Binder design against a Lactobacillus D-aminoacyl-tRNA deacylase

This site posed a problem of exposed backbone. Its strands offered amide and carbonyl groups for a binder to pair with, among hydrophobic side chains that needed covering and polar ones that needed partners or water. The target was D-aminoacyl-tRNA deacylase from an unclassified Lactobacillus, and the starting design was a 69-residue minibinder.

Target sequence: MKVVLTTVKEAAVTVDEKLINQIGRGFLLLIGAEEGDTENDVLKLVEKISKLRVFPDQDDKINLSLKDIKGEVLAVSQFTLAADIKKGNRPSFVSAMSYDNALILYNFFLKKLNDLGIKTLPGEYGAHMEVSSINDGPFTLILQSHNGVLK

Starting binder: SDAVVIERRDGLLVLRSEGRRLYRQTITIHRDGTLDVTITRLDGDEPRTRRSEVLTADELIDFQAAVLR

Predicted complex (target, then binder):
């Protein structure tokens, strides 16, 4: 399972110019389920994300977690994150998980973040989405778990 | 110089900048799995906007880095 995590001041998902969900300060997550992923991969990624210290403290030192700032999560499913890429050609999704199985793991991911007390909102699974954000560098991370092990 | 670097640490691929970088990002997620990514830098004298079609996480982080450099 692969996740692109970006630190944001705000983020939103729109479908057909209609707002679906929005967040303030926190993370925008793009989540790609891969063939062979399990709930153990979700649990590993959720634990890692909940513990990342990527926000500045009052002394401008990168020292605070998402929970320390009471940050929010907008989690969007994006299956191409796991795809094999042919530049200039149609992508191959041979390594990507099936639509229905990926939905199960995506919902489990959001549930587990919410179980930790982190407000986590979804996109619209399978839709043509517009995802907007104000990204607050310095961080974008790519996180991966395979067979219940962080990579 | 302000460094914008992509580094691998403990199985993570990390985009990092030495300074805080505010930028507007819009990702259009198409049903075929392509991403159209538009980034507007909000620092400096005037907004600079760049657009790219990307397919992977690695291409997205590379595009972010290229725009921020």
């Amino acid at each position: 399972m692969k996740v692109v995590l970006t630190t944001v001041k705000e983020a939103a998902v729109t479908v057909d110019e209609k707002l679906i969900n929005q967040i303030g300060r926190g993370f925008l997550l793009l989540i790609g389920a891969e063939e062979g992923d399990t709930e153990n991969d979700v649990l590993k990624l959720v634990e890692k994300i909940s513990k990342l210290r990527v926000f500045p403290d009052q002394d401008d030192k990168i020292n605070l977690s998402l929970k320390d700032i009471k940050g929010e999560v907008l989690a969007v499913s994006q299956f191409t994150l796991a795809a094999d890429i042919k530049k200039g050609n149609r992508p191959s999704f041979v390594s990507a998980m099936s639509y229905d199985n990926a939905l199960i793991l995506y919902n489990f991911f959001l549930k587990k973040l919410n179980d930790l007390g982190i407000k986590t909102l979804p996109g619209e699974y399978g839709a043509h989405m517009e995802v907007s954000s104000i990204n607050d560098g310095p961080f974008t991370l790519i996180l991966q778990s395979h067979n219940g092990v962080l990579k | 110089s302000d460094a914008v670097v992509i580094e691998r640490r403990d199985g993570l691929l990390v985009l990092r900048s030495e300074g805080r970088r505010l930028y507007r990002q819009t990702i259009t997620i198409h049903r075929d799995g392509t991403l159209d990514v538009t980034i507007t830098r909000l620092d400096g004298d005037e907004p600079r906007t760049r657009r790219s079609e990307v397919l992977t996480a690695d291409e997205l982080i590379d595009f972010q880095a290229a725009v921020l450099r």

All structures and binding outcomes here were predicted by computation, and none was measured. The starting model laid binder strands 2 and 3 along target residues 129–142, with helix 1 resting on target T140 and I142. Each round made mutations in the baseline, the best binder up to that point.

Round 1. With R16E, R20H and Q64N, the binder was predicted to grip the target about as well as the baseline, which was kept. Loop residue H20 gave up arginine's salt bridge to target D136 but also escaped the like charge of target K9, so the effects may have offset. The shorter N64 lost the helix's hydrogen bond to target T140, while E16 still lay against target F139.

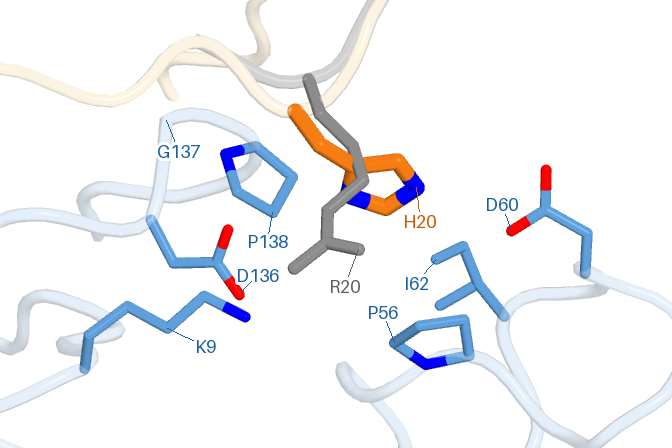
R20H near target K9, D136 and G137, with the old side chain gray, the new one orange and target residues blue. These views use one predicted model apiece and draw its polar contacts as dashes; the text follows the consensus of the predictions, so the two can differ.

Round 2. Edited by I29Y, H30F and L60S, the binder was expected to bind less strongly, and the mutations were dropped. On strand 3, Y29 added contact with target Q78 and V131, but F30, lacking histidine's ring nitrogens, lost the hydrogen bond and packing with target H128. Backbone bonds from binder G33 and L55 to target T80 also vanished. Helix position 60 was marginal to the interface before and after.

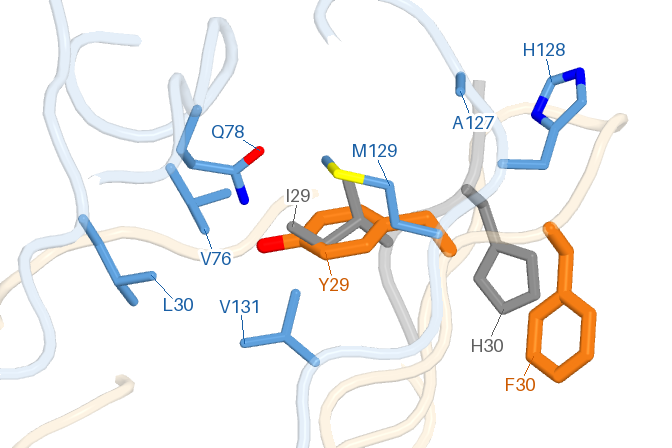
I29Y and H30F with target Q78, H128, M129 and V131.

Round 3. The binder bearing L13E, R21T and I29L was predicted to stick about as well as the baseline, which stood. L29 preserved the backbone bond and packing with target M129, as suited a similar hydrophobic residue, and reached target H128. On strand 2, E13 retained both kinds of contact with target I142. T21 lost the loop's backbone bond to target G137.

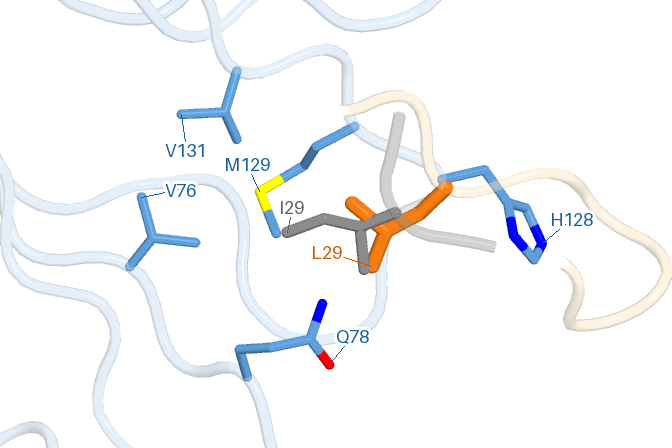
I29L with target H128, M129 and V131.

Round 4. With L13T, R20Y and Y23L, the modelled grip was about the same, and nothing was carried forward. L23 kept strand 3's backbone bond to target N135 but lost tyrosine's side-chain bond and packing there. Y20 traded the salt bridge for contact with target G137. T13 held target I142 as leucine had, suggesting that this position depended little on side-chain identity.

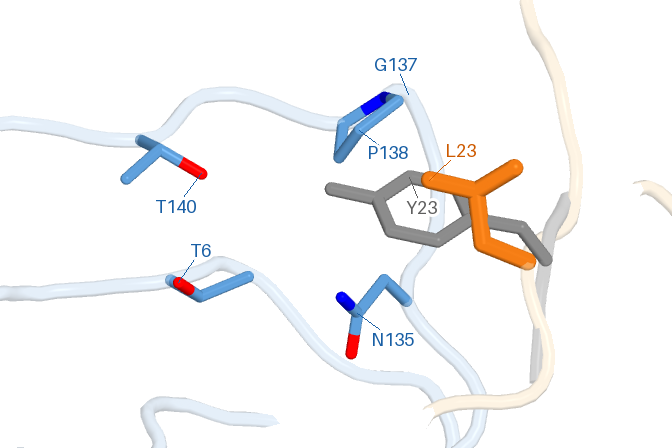
Y23L with target T6, N135 and G137.

Round 5. Once edited by R21I, L22I and Q25E, the binder was expected to bind more strongly, and it became the baseline. I21 kept the backbone bond to target G137 and added contact with target P138, whose nonpolar ring suited isoleucine. That was a plausible source of the gain, though it was not isolated. On strand 3, I22 eased away from target K9 and D136, and E25 kept its backbone bond to target S133 while losing contact with target N135.

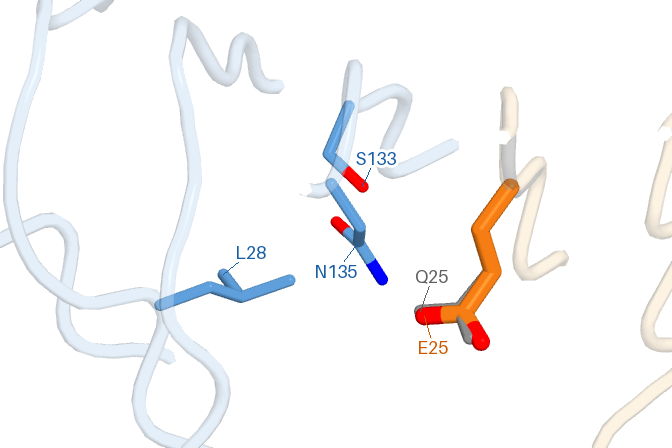
Q25E with target L28, S133 and N135.

Round 6. The binder bearing L13R, E25Q and L55A was computed to stick about as well as the baseline and was not adopted. Q25 restored the hydrogen bond to target N135 without evident benefit. R13 lost packing against target I142 but kept the backbone bond, and loop residue A55 touched target I85 where leucine had touched target P91.

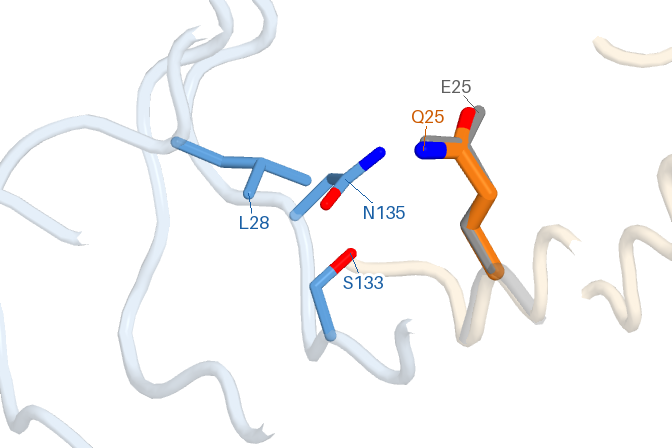
E25Q with target L28, S133 and N135.

Round 7. With L15M, R20Y and L35A, the predicted grip was worse, so the baseline stayed. On strand 2, M15 shifted its packing from target P138 to T140. The small A35 on strand 4 no longer reached target Q78, and binder I29 lost its packing with target M129. Y20 again replaced the salt bridge with contact to target G137. That mutation had been tolerated in round 4, which pointed tentatively to the other two.

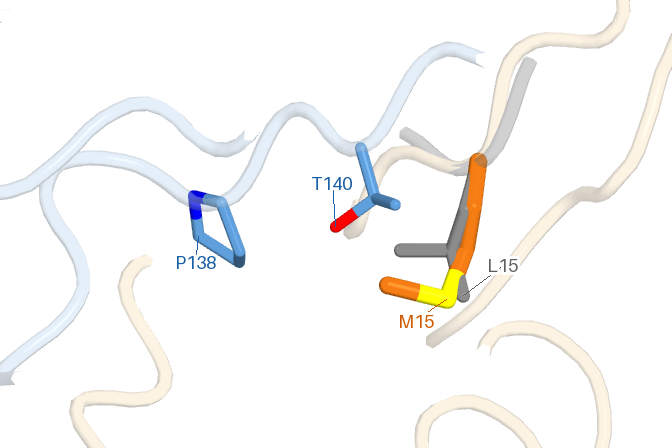
L15M with target P138 and T140.

Round 8. Edited by L12M, E18D and G19E, the binder was expected to bind more strongly, and it replaced the baseline. L12 on strand 2 had rested on target L143, whereas the longer, flexible M12 also reached target K48, L52 and L141. Loop residue D18 stayed clear of the target and E19 only grazed it, making methionine's wider hydrophobic coverage the likeliest explanation. Binder L15 also regained packing with target T140, and binder I22 with target D136.

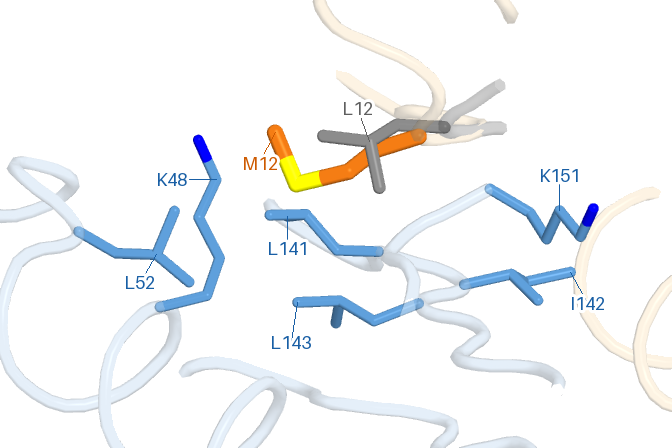
L12M with target K48, L52, L141 and L143.

Round 9. The binder bearing R16F, I21H and T28Y was predicted to stick far worse than the baseline and was discarded. H21 lost both the backbone bond to target G137 and the contact with P138, bonding to target N135 instead. Binder L15 also left target P138, so the fit around this proline may have been disturbed. F16 still met target F139, and Y28 on strand 3 added target E130 to its contact with H128.

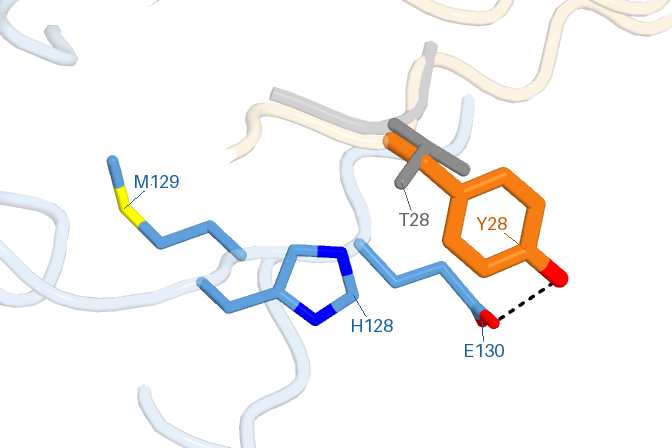
T28Y with target H128, M129 and E130.

Round 10. With Y23W, R24L and T26D, the predicted grip was far worse, and the baseline stood. No reliable bound arrangement emerged, so the new contacts were unknown. All three mutations lay on strand 3, where Y23 had bonded to target N135, R24 had covered target I134, and T26 had skirted target E130. A bulkier ring, or a carboxylate near that glutamate, might have upset the pairing.

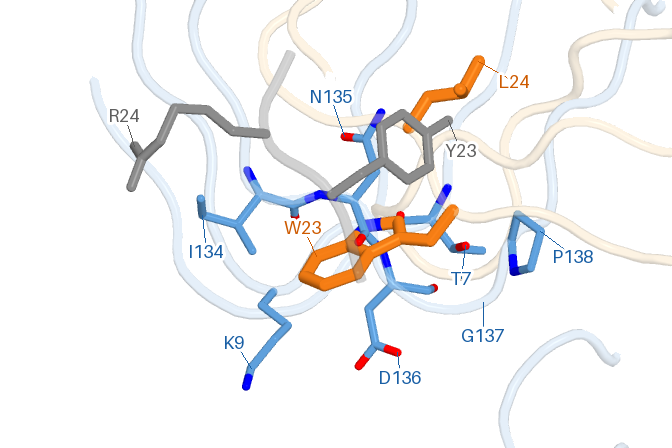
Y23W and R24L laid onto the earlier design's pose, near target I134, N135 and D136.

Round 11. Once edited by R20Q, R24H and D32K, the binder was expected to bind less strongly and was set aside. Q20 lost the salt bridge to target D136, although rounds 1 and 4 had tolerated that loss. H24 only brushed target I134, which arginine's long aliphatic stem had covered, and this seemed a likelier cost. Loop position 32 remained at the fringe, near target F79.

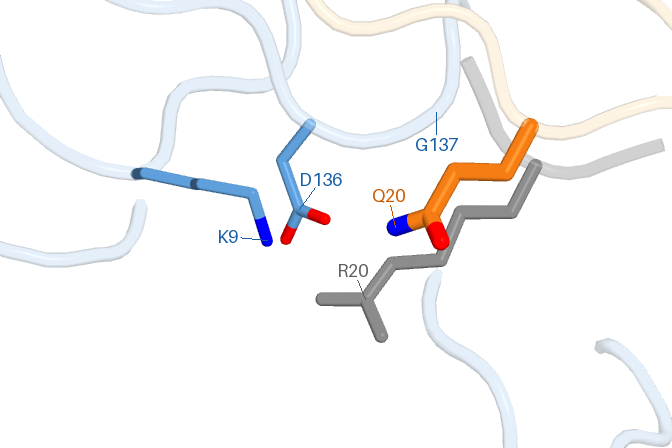
R20Q with target K9, D136 and G137.

Round 12. The binder bearing G11Y, I27Y and D32V was computed to stick far worse than the baseline and was dropped. The complex could not be modelled with confidence. I27 had paired its backbone with target V131, while G11 and D32 were peripheral loop residues. Tyrosine might have crowded the strand pairing or strained the turn at glycine, but no contacts were available to show it.

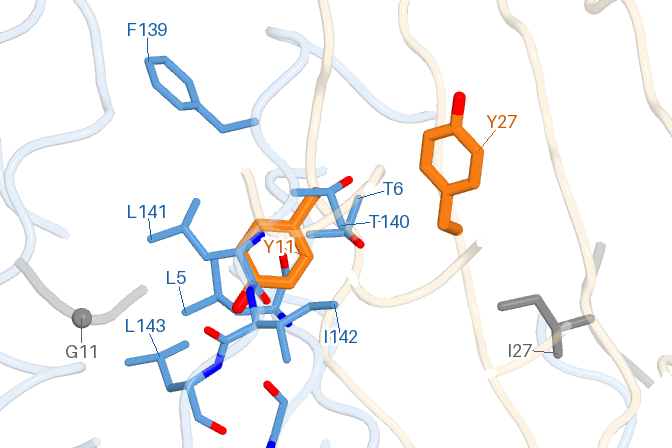
I27Y and G11Y laid onto the earlier design's pose, with target L5, T140, L141 and I142.

Round 13. With E25Q, D32L and L35V, the predicted grip was about the same, and the baseline was retained. E25 had by now acquired a hydrogen bond to target N135, and Q25 kept both this and the backbone bond to target S133. L32 and V35 made no lasting target contact. The loss of target Q78 was tolerated here, so it was probably not the whole explanation for round 7.

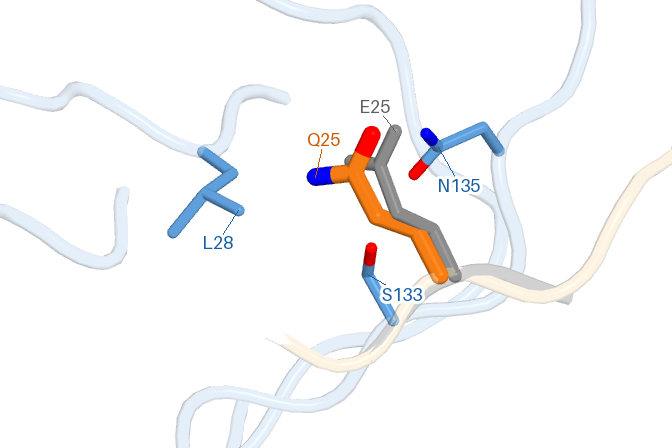
E25Q with target L28, S133 and N135.

Round 14. Edited by L15Q, I27N and A57L, the binder was expected to bind far less strongly and was not kept. Polar Q15 held target T140 but left P138, as did binder I21. N27 kept the backbone bond to target V131 while removing hydrophobic bulk. In the helix, L57 reached target V4, L30 and Q78 but lost alanine's contact with target I142, perhaps because the larger side chain did not fit there.

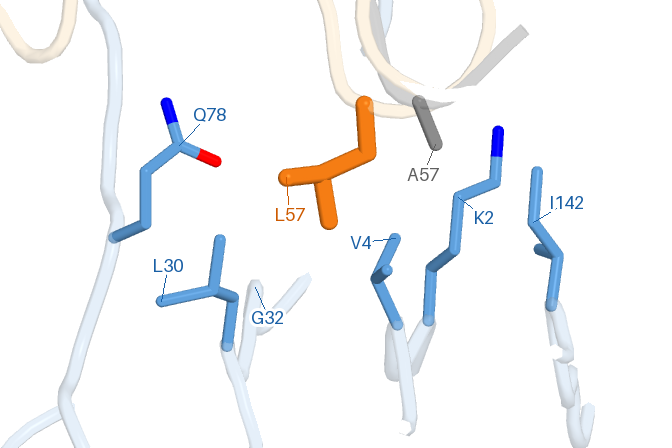
A57L with target V4, L30, Q78 and I142.

Round 15. The binder bearing T28Y, H30N and I61K was predicted to stick far worse than the baseline, which stayed. Y28 gained a hydrogen bond to target E130, but neither it nor N30 held target H128. K61 put a charge on the helix face, keeping target I142 and losing T140. Binder L15, I21 and L68 all lost their packing with target P138, suggesting a wider loosening.

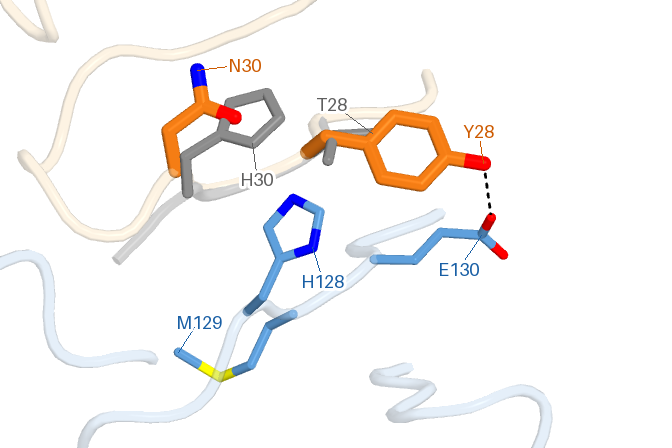
T28Y and H30N with target H128, M129 and E130.

Round 16. With E25L, G33A and I61V, the modelled grip was worse, and the mutations were dropped. L25 had no polar group to bond with target N135, and the shorter V61 reached target I142 but not T140. Binder M12 also lost target L141. A33 on strand 4 gained contact with target F79, which apparently did not compensate.

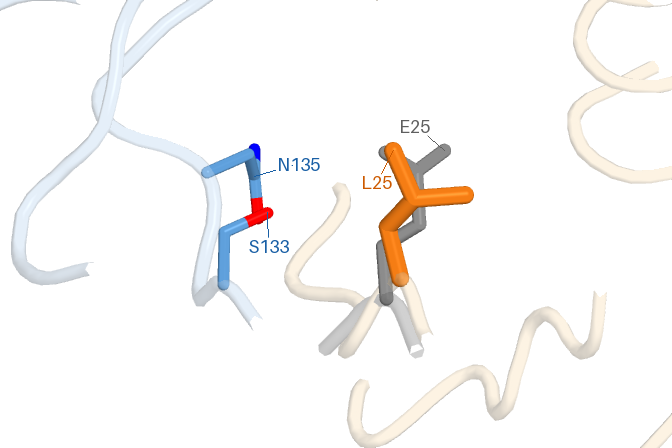
E25L with target S133 and N135.

Round 17. Once edited by E25A, I27L and H30Q, the binder was expected to bind less strongly, leaving the baseline in place. A25 lost the bond to target N135, and Q30 still bonded to target H128 but no longer lay against it. L27 kept the backbone bond to target V131, though leucine generally suits strands less than isoleucine. Binder I21 and L68 again left target P138.

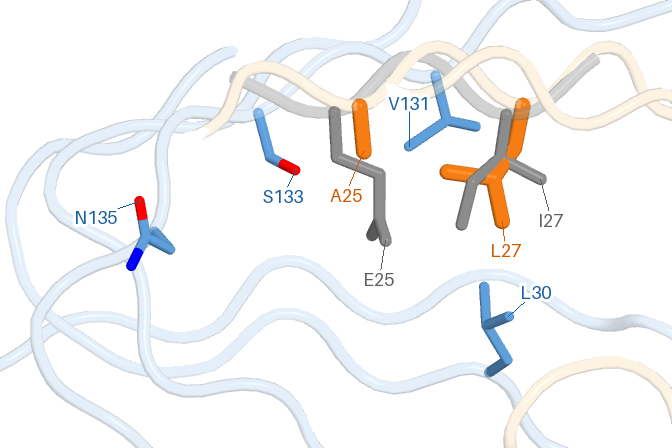
E25A and I27L with target L30, V131, S133 and N135.

The best design was that of round 8, carrying L12M, E18D, G19E, R21I, L22I and Q25E. Its interface was modelled with confidence, and it was predicted to bind far better than the start.

Final binder: SDAVVIERRDGMLVLRSDERIIYRETITIHRDGTLDVTITRLDGDEPRTRRSEVLTADELIDFQAAVLR

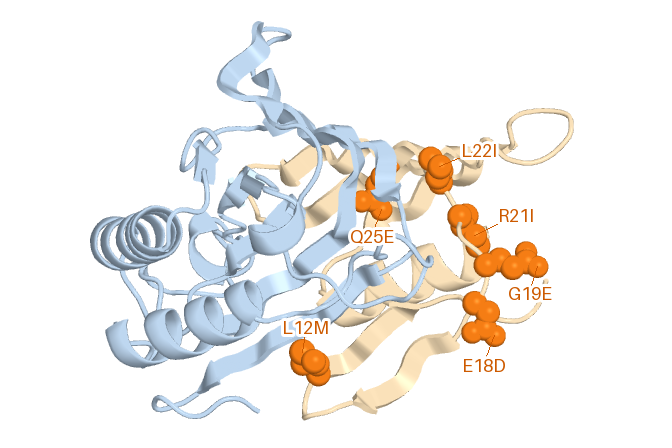
The final complex, with the target pale blue, the binder pale orange and side chains that differ from the start as orange spheres.

Because mutations came in groups, the preferences at single positions remained inferences. The predictions favored backbone pairing from binder positions 13, 15, 21, 23, 25, 27 and 29, supported by hydrophobic side chains: methionine at 12 against target L52, L141 and L143, leucine at 15 and isoleucine at 21 around target P138, and isoleucine at 27. On the helix, they favored a small residue at 57 and isoleucine at 61, over target I142 and T140. Among polar residues, they favored arginine at 24 along target I134, glutamate or glutamine at 25 beside target N135, and histidine at 30 against target H128.

Binder positions 13 and 20 tolerated varied chemistry. The combinations that the predictions disfavored included tyrosine at 27 or 28, a nonpolar residue at 25, or any tested replacement of L15, R24, H30 or I61. New contacts elsewhere did not rescue designs that loosened their predicted hold on target P138 or H128.